# Designing a nanobody against a NIPSNAP domain

The target is a NIPSNAP domain-containing protein from a Chloroflexota bacterium.

Target sequence: MIAVMVTQVRIYTVNGGMLDSWIKHFNEKIVPTSAKYGVRVVGAWVNRPQNEFIWVRTFENEDTLKKYEESPERAAYLPVNRQHLAKTEVRNVEEALLALA

Starting nanobody, numbered sequentially along the chain: QVQLQESGGGLEQAGDSLRLSCAASGLTLGDYDTGWFRQAPGKEREFVAYITRRNKYKYYTNSVKGRFTISRDNAKNTVYLQMNSLKPEDTAVYYCARDPSDDGVPNKDDDDYWGQGTQVTVSS

A model of the two together, with the target as the first chain:
Amino acid sequence: MIAVMVTQVRIYTVNGGMLDSWIKHFNEKIVPTSAKYGVRVVGAWVNRPQNEFIWVRTFENEDTLKKYEESPERAAYLPVNRQHLAKTEVRNVEEALLALA
Amino acid sequence: QVQLQESGGGLEQAGDSLRLSCAASGLTLGDYDTGWFRQAPGKEREFVAYITRRNKYKYYTNSVKGRFTISRDNAKNTVYLQMNSLKPEDTAVYYCARDPSDDGVPNKDDDDYWGQGTQVTVSS
């Protein structure tokens, strides 16, 4: 009965001085849009000395992600991402914390 | 091996038109958001135009809106930049880049995501 979700770790380097503005944008636009399209935000963290923003999302399959990626809401905030982010990295990951039966 | 190759650059006069092509090998370019970027001498690489995967949405930097058009031909695995009403300030090396992260920001430090560039020079 345990669904195997697709999980991504996303690591952003934010432009100098823009980390708080990025956090606001993420919470106001990216989080609710993700939820609308079935993409769950597992967590989000900052490493302020390095201007890094790290977050993890999960979704059921690639079709779920495709609908989010093609959404008008995401399209509307892409220019804001370009203004704030210097670098993005993505890792597809598998669960390694084993559940007990 | 994945490779993006730009072509179609050249020397033009102000007011002329030019079409750039970005052809891909080793991948299906329609599965990626793809963008055109440019770099003038002594300046940082800047965003020009962007097309989301499956051709759903297109975006342009303000200085090229109404003059440039990005498009994709999936049958040819190619993304184009149609550049009309060229101005001297459009002079730059033009790069295409695929964005596997879909954040609108291709990683400039990873050469595998970028083409080699094509020079566009516009004289007044």

Every structure and binding effect described here comes from computational prediction, and none from measurement.

## Round 1: D33F/Y57D

With D33F in CDR1 and Y57D in CDR2, predicted affinity falls. In the starting nanobody, D33 forms a salt bridge with target R74, and Y57 rests against target S71, P72 and A75. The mutations remove a charge partner and an aromatic surface at once. The variant cannot be placed reliably on the target, and either change could be responsible.

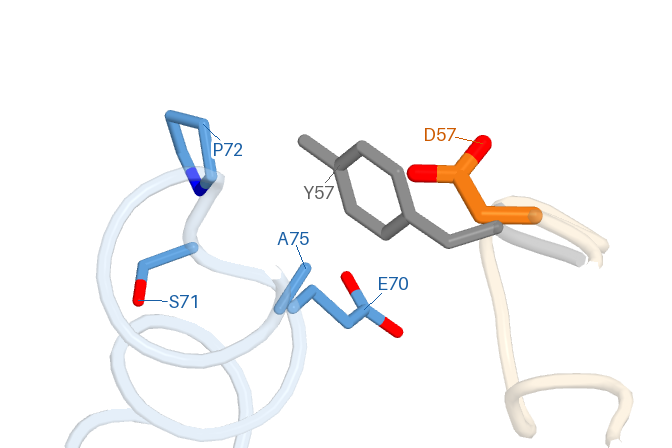
Y57D laid onto the earlier pose near target E70, S71, P72 and A75, with the old side chain gray, the new one orange and target residues blue. Only one of the repeated predictions is pictured each time, with dashes for its possible hydrogen bonds; some don't hold up in repeat predictions, and the text doesn't count them.

## Round 2: R53G/Y57G

The CDR2 pair R53G/Y57G is inferior to the starting design by the score. Glycine has no side chain to replace R53's salt bridge with target E69 or the Y57 ring, and two glycines may also loosen the loop. Again, no dependable binding orientation emerges.

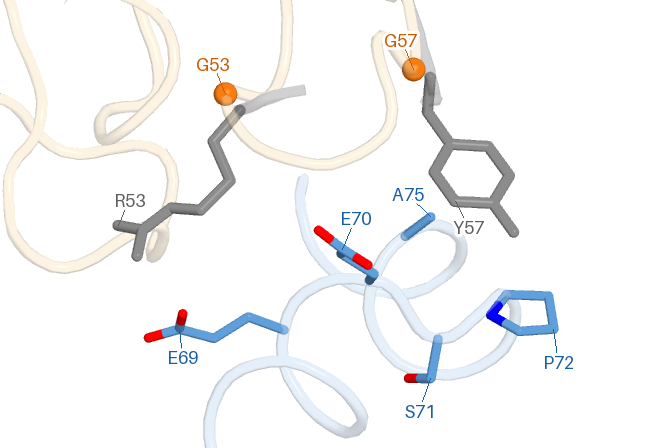
R53G/Y57G laid onto the earlier pose, with target E69, E70, S71, P72 and A75.

## Round 3: R54Y

R54Y, in CDR2, leaves predicted affinity about level. The arginine lies against target K66, putting two positive charges close together. Tyrosine removes that pairing and touches both K66 and E70 on the target. This looks like tidier chemistry, but brings no clear gain, so the starting design remains the current lead.

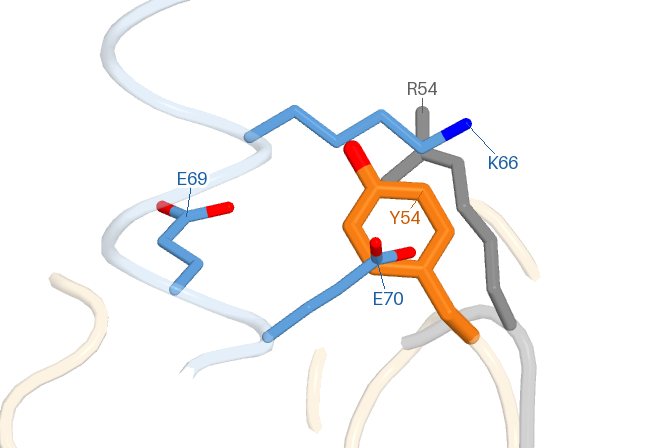
R54Y beside target K66, E69 and E70.

## Round 4: Y57F/G104Q

Combining Y57F with G104Q in CDR3 gives a nanobody that is predicted to bind worse. Phenylalanine keeps the ring at 57 but drops its hydroxyl, while glutamine adds a polar side chain where G104 only grazes target L78 and R82. The modelled complex is too uncertain to show which matters.

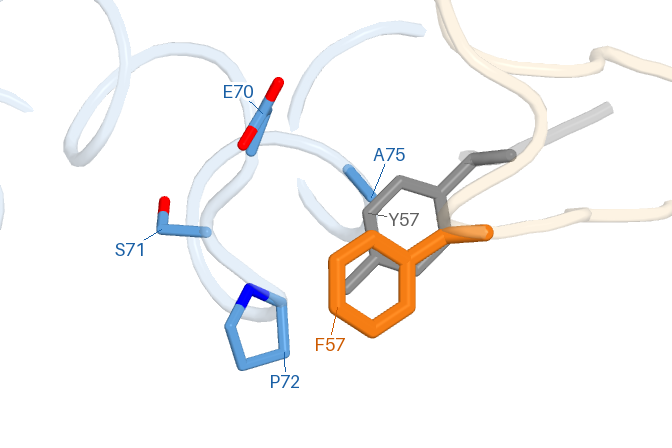
Y57F with target E70, S71, P72 and A75.

## Round 5: R54Q

The score is essentially unchanged by R54Q. Glutamine removes the positive charge near target K66 but only brushes E70, and the nanobody's Y59 loses touch with target L78. Together with round 3, this suggests that the like-charge pairing costs the starting design little. Its arginine stays.

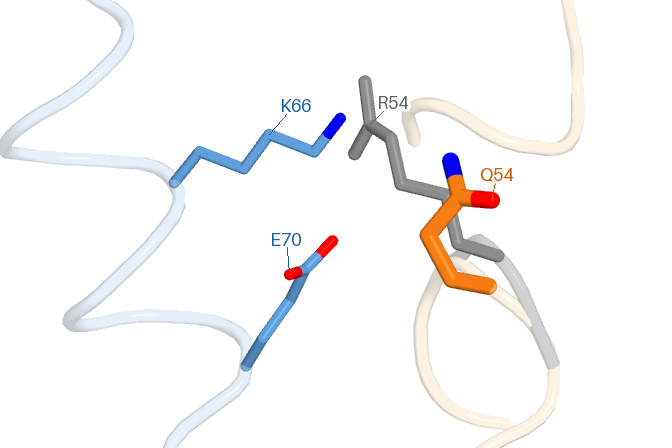
R54Q near target K66 and E70.

## Round 6: D103T/G104L

Predicted affinity rises with D103T/G104L, and this CDR3 variant becomes the current lead. D103 had a salt bridge with target R10 and hydrogen bonds to Y12 and N81. Threonine gives these up, but sits against target Y12, L85 and T88 and hydrogen-bonds to T88. Leucine fills the space beside target L78 and R82, where glycine offered almost nothing.

The charges rearrange too. Nanobody R53 and R54 gain salt bridges with target E62 and E69, respectively, and target R74 trades D33 for D102 as its partner. A closer nonpolar fit plausibly helps, though neither mutation can be credited alone.

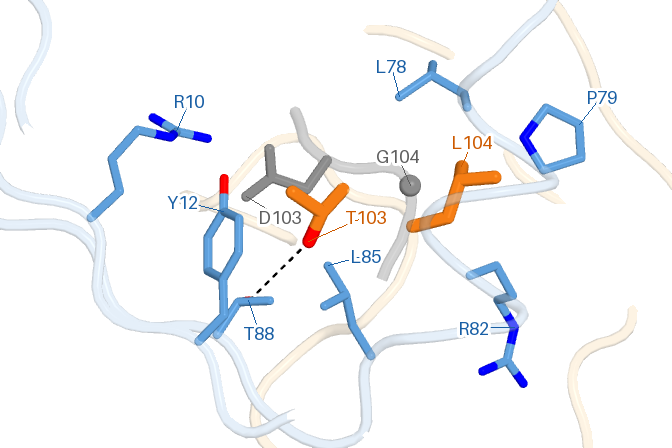
D103T/G104L among target R10, Y12, L78, P79, R82, L85 and T88.

## Round 7: R54Y/K56S

R54Y/K56S, both in CDR2, is predicted to bind about as well as the current lead and is not carried forward. Tyrosine exchanges R54's salt bridges with target E69 and E70 for a hydrogen bond to E62 and contact along K66, E69 and E70. The short serine loses K56's contact with target E70. Nanobody R53 also lets go of target E62, while D33 regains R74. Gains and losses may simply cancel.

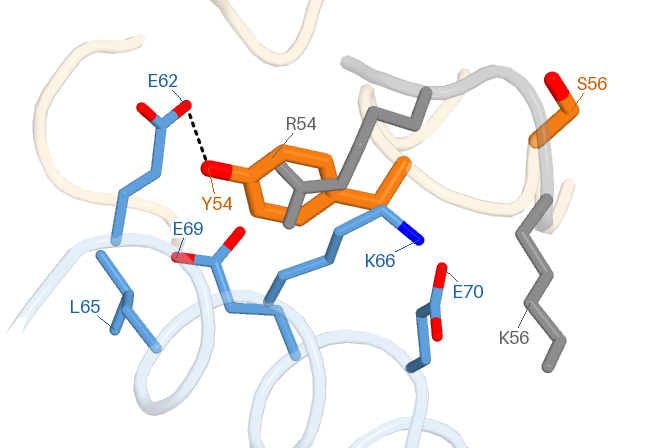
R54Y/K56S with target E62, L65, K66, E69 and E70.

## Round 8: Y59L/N107Q

Y59L in CDR2 and N107Q in CDR3 together prove inferior by the score. Leucine preserves Y59's contact with target L78 and P79, but has no hydroxyl to hydrogen-bond to the backbone of A75. Glutamine leaves N107's place against target K87 and only skims T88. Either loss could account for the result.

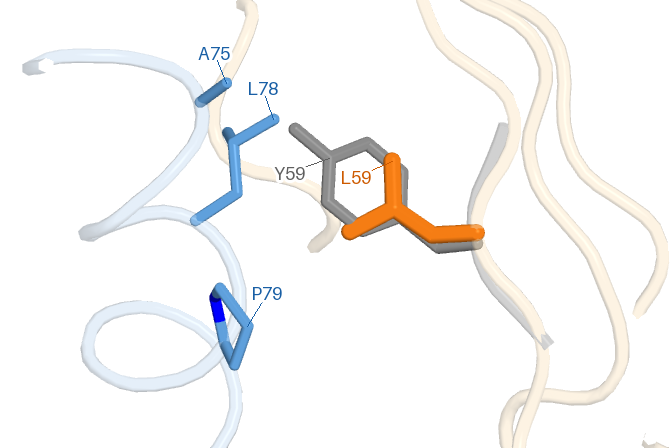
Y59L next to target A75, L78 and P79.

## Round 9: D102G/V105N

Predicted affinity falls with the CDR3 mutations D102G/V105N. In the current lead, D102 pairs with the target's R10, R57 and R74. V105 nestles against target R82, L85, A86 and T88, with a backbone hydrogen bond to T88. Without that charge and that nonpolar side chain, the nanobody docks differently: G102 hardly reaches target L65 and E69, and the N105 backbone bonds to target N92. The pair probably helps hold the loop in place.

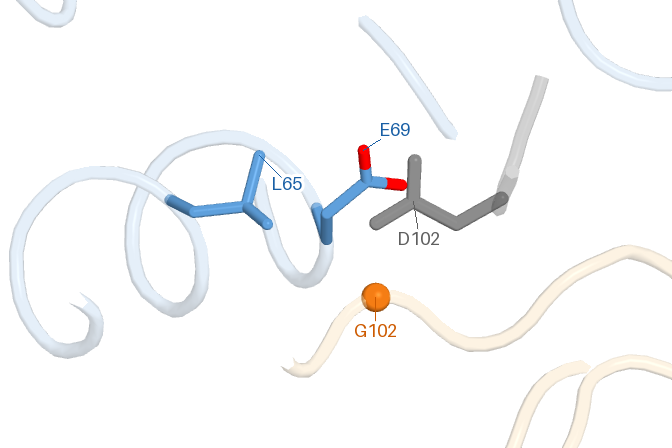
D102G near target L65 and E69, with the old binder laid onto the new pose.

## Round 10: Y57S

On its own, Y57S is predicted to bind far worse. In the current lead, Y57 lies against target E70 and A75 and hydrogen-bonds to the E70 backbone. Serine retains a hydroxyl but lacks the ring's reach and surface, and the model finds no convincing placement. This single mutation ties a large loss directly to position 57.

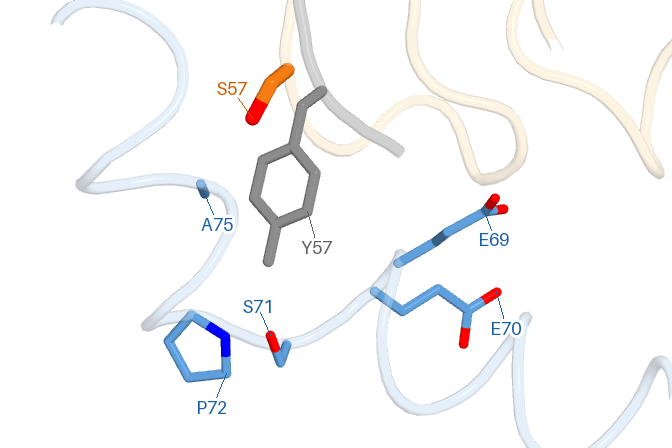
Y57S with target E69, E70, S71, P72 and A75.

## Round 11: Y57F/N107L

Y57F/N107L sends predicted affinity sharply down, and the binding orientation becomes uncertain. Phenylalanine cannot make a side-chain hydrogen bond to target E70, and leucine replaces the polar N107 beside target K87. Rounds 4 and 10 fit the idea that position 57 needs both ring and hydroxyl, but Y57F has come with a second mutation each time.

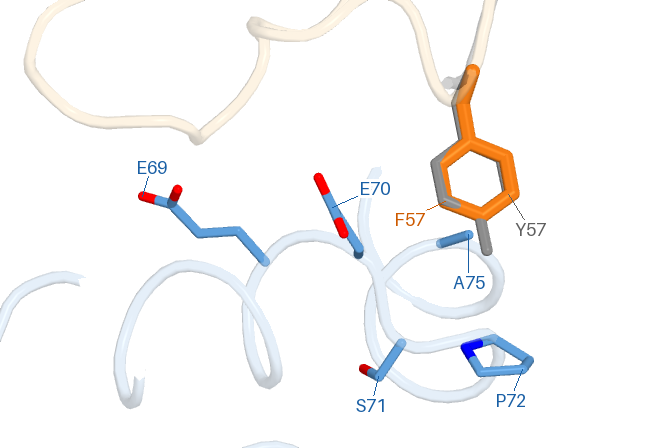
Y57F alongside target E69, E70, S71, P72 and A75.

## Round 12: K56P/T103R

The variant K56P/T103R is inferior to the current lead by the score. Proline loses K56's contact with target E70 and constrains the CDR2 backbone. Arginine is long and positive, a likely poor fit for T103's niche by target Y12, L85 and T88, with R10 nearby. The nanobody adopts another orientation, in which R103 just grazes target E62.

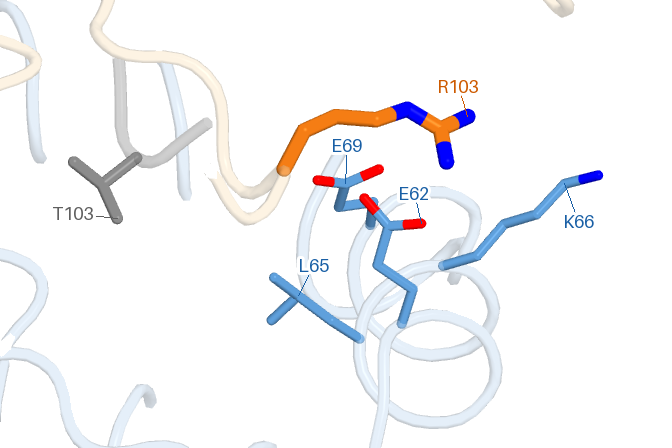
T103R with target E62, L65, K66 and E69, the old binder laid onto the new pose.

## Round 13: K56R/Y57N

With K56R/Y57N, the nanobody is predicted to bind worse. Arginine keeps the charge at 56 but finds no lasting partner. Asparagine loses Y57's hold on target E70 and scarcely meets A75. Nanobody N55 moves against target E70 while R53 loses its bridge to E62. The missing tyrosine is a likely cause, given round 10, though K56R may contribute.

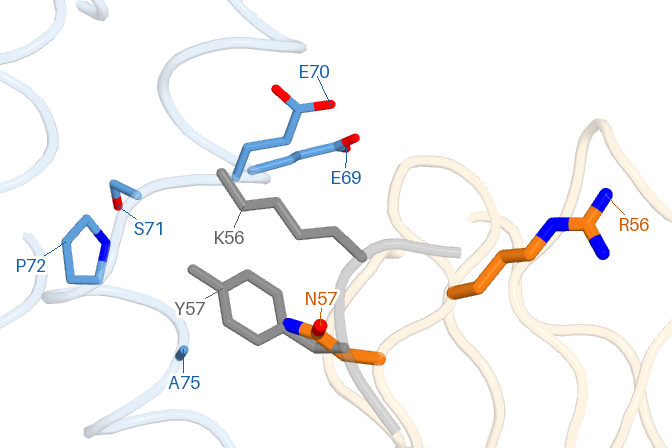
K56R/Y57N near target E69, E70, S71, P72 and A75.

## Round 14: T103S

T103S removes just a methyl group from CDR3, yet predicted affinity falls. The nanobody shifts, and S103 makes a backbone hydrogen bond to target N92 in place of threonine's contacts with Y12, L85 and T88. The backbone bonds from nanobody S101 and D102 to target R10 and R74 also disappear. Threonine's branched shape appears to help seat this stretch of the loop.

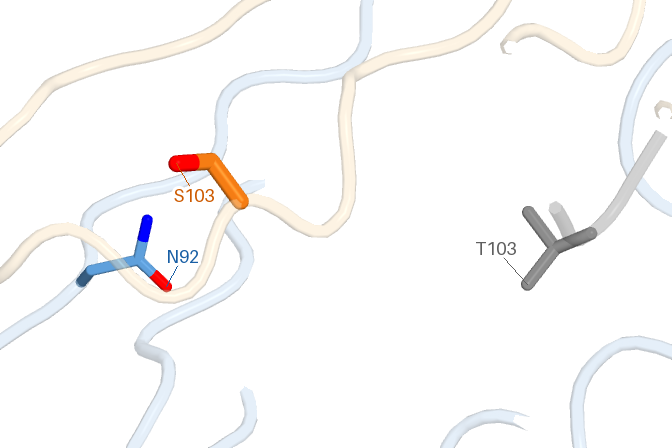
T103S and target N92, with the old binder laid onto the new pose.

## Round 15: D33G

D33G in CDR1 is far superior by the score and becomes the current lead. Since round 6, D33 has had only marginal contact with target R74, and glycine makes no stable contact at all. Elsewhere, nanobody P100 and S101 settle against target V90, and R54 against E70. D102 loses its bridges to target R10 and R57, and T103 leaves Y12.

These exchanges do not clearly explain so large a gain. Removing an underused acid may give CDR3 room to settle, which the bulky phenylalanine of round 1 would not be expected to do.

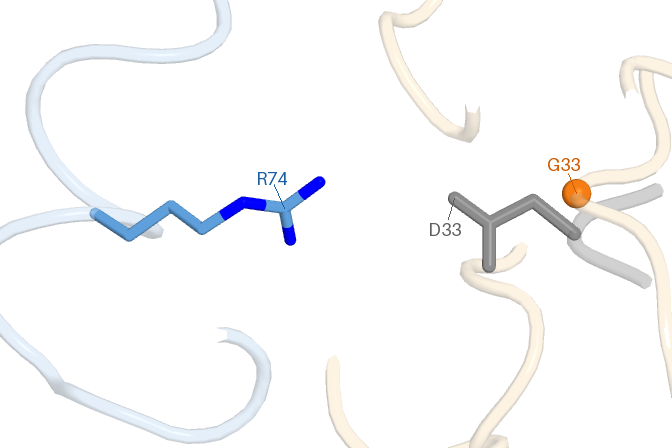
D33G near target R74.

## Round 16: R54Y/N55K

Predicted affinity rises with R54Y/N55K, making this CDR2 variant the current lead. Tyrosine replaces R54's salt bridges to target E62 and E69 with a hydrogen bond to E62, and lies along E62, K66, E69 and E70. Nanobody R53 loses its own bridge to E62 and ends up near the like-charged target R57. Position 55 has no persistent contact as either asparagine or lysine.

R54Y brought no gain in rounds 3 and 7, so the ring cannot simply take the credit. Lysine may preserve the loop's positive charge near the target's glutamates, or the D33G background may matter.

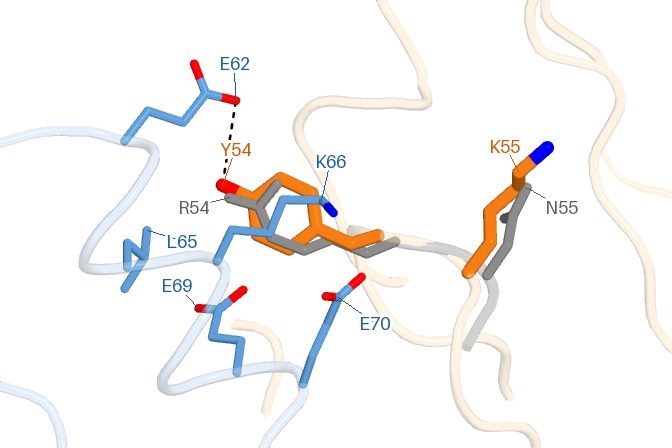
R54Y/N55K with target E62, L65, K66, E69 and E70.

## Round 17: S101T

S101T in CDR3 makes little difference to predicted affinity. Threonine keeps serine's backbone hydrogen bond to target R10, its hydrogen bond to T88 and its contact with V90. It adds surface against target T88 and E89 without evident benefit, so S101 stays.

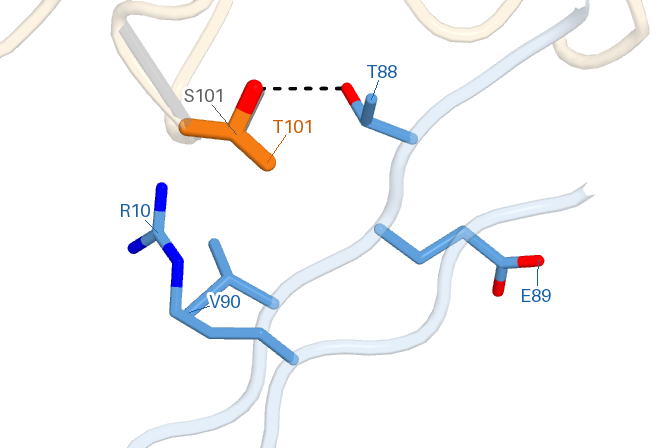
S101T beside target R10, T88, E89 and V90.

## What this target wants

The best design is the round 16 lead, carrying D33G/R54Y/N55K/D103T/G104L. It is predicted to bind far better than the start, with a confidently modelled interface.

Final sequence: QVQLQESGGGLEQAGDSLRLSCAASGLTLGDYGTGWFRQAPGKEREFVAYITRYKKYKYYTNSVKGRFTISRDNAKNTVYLQMNSLKPEDTAVYYCARDPSDTLVPNKDDDDYWGQGTQVTVSS

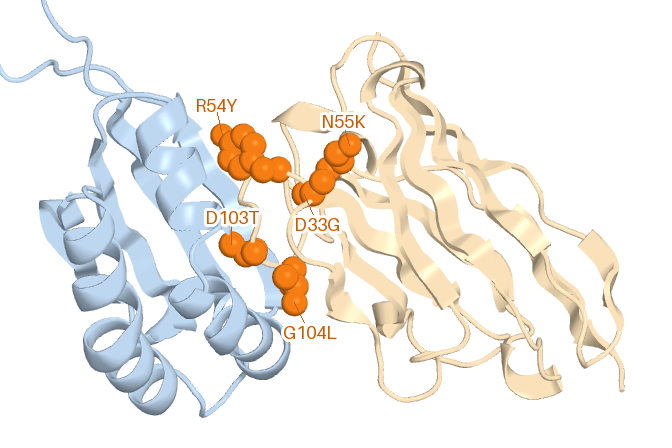
The final complex, with the target pale blue, the nanobody pale orange and side chains that differ from the start as orange spheres.

In CDR2, the predictions favor tyrosines that lie against the target's helices and hydrogen-bond to their backbone: Y57 at target E70 and, on less direct evidence, Y59 at target A75. Every variant lacking Y57 scores worse. R53 supplies a positive partner for target E69. Position 54 is more tolerant, and its tyrosine accompanies a gain only alongside K55 and G33.

In CDR3, the predictions favor a small hydroxyl side chain at 101 for target T88, an acid at 102 for target R74, and threonine at 103, also against T88. Nonpolar L104 and V105 cover the target's surface from L78 to T88, helped by framework F47 at R82. Nanobody N107 and D109 meet target K87. Apart from 101 and 103, these CDR3 preferences rest on paired mutations or modelled contacts alone.

At CDR1 position 33, glycine is strongly favored over aspartate once T103 and L104 are present. The changes to avoid are replacing Y57, shrinking T103, and stripping away D102 and V105 together. A salt bridge need not be preserved for its own sake, since each predicted improvement gives up at least one.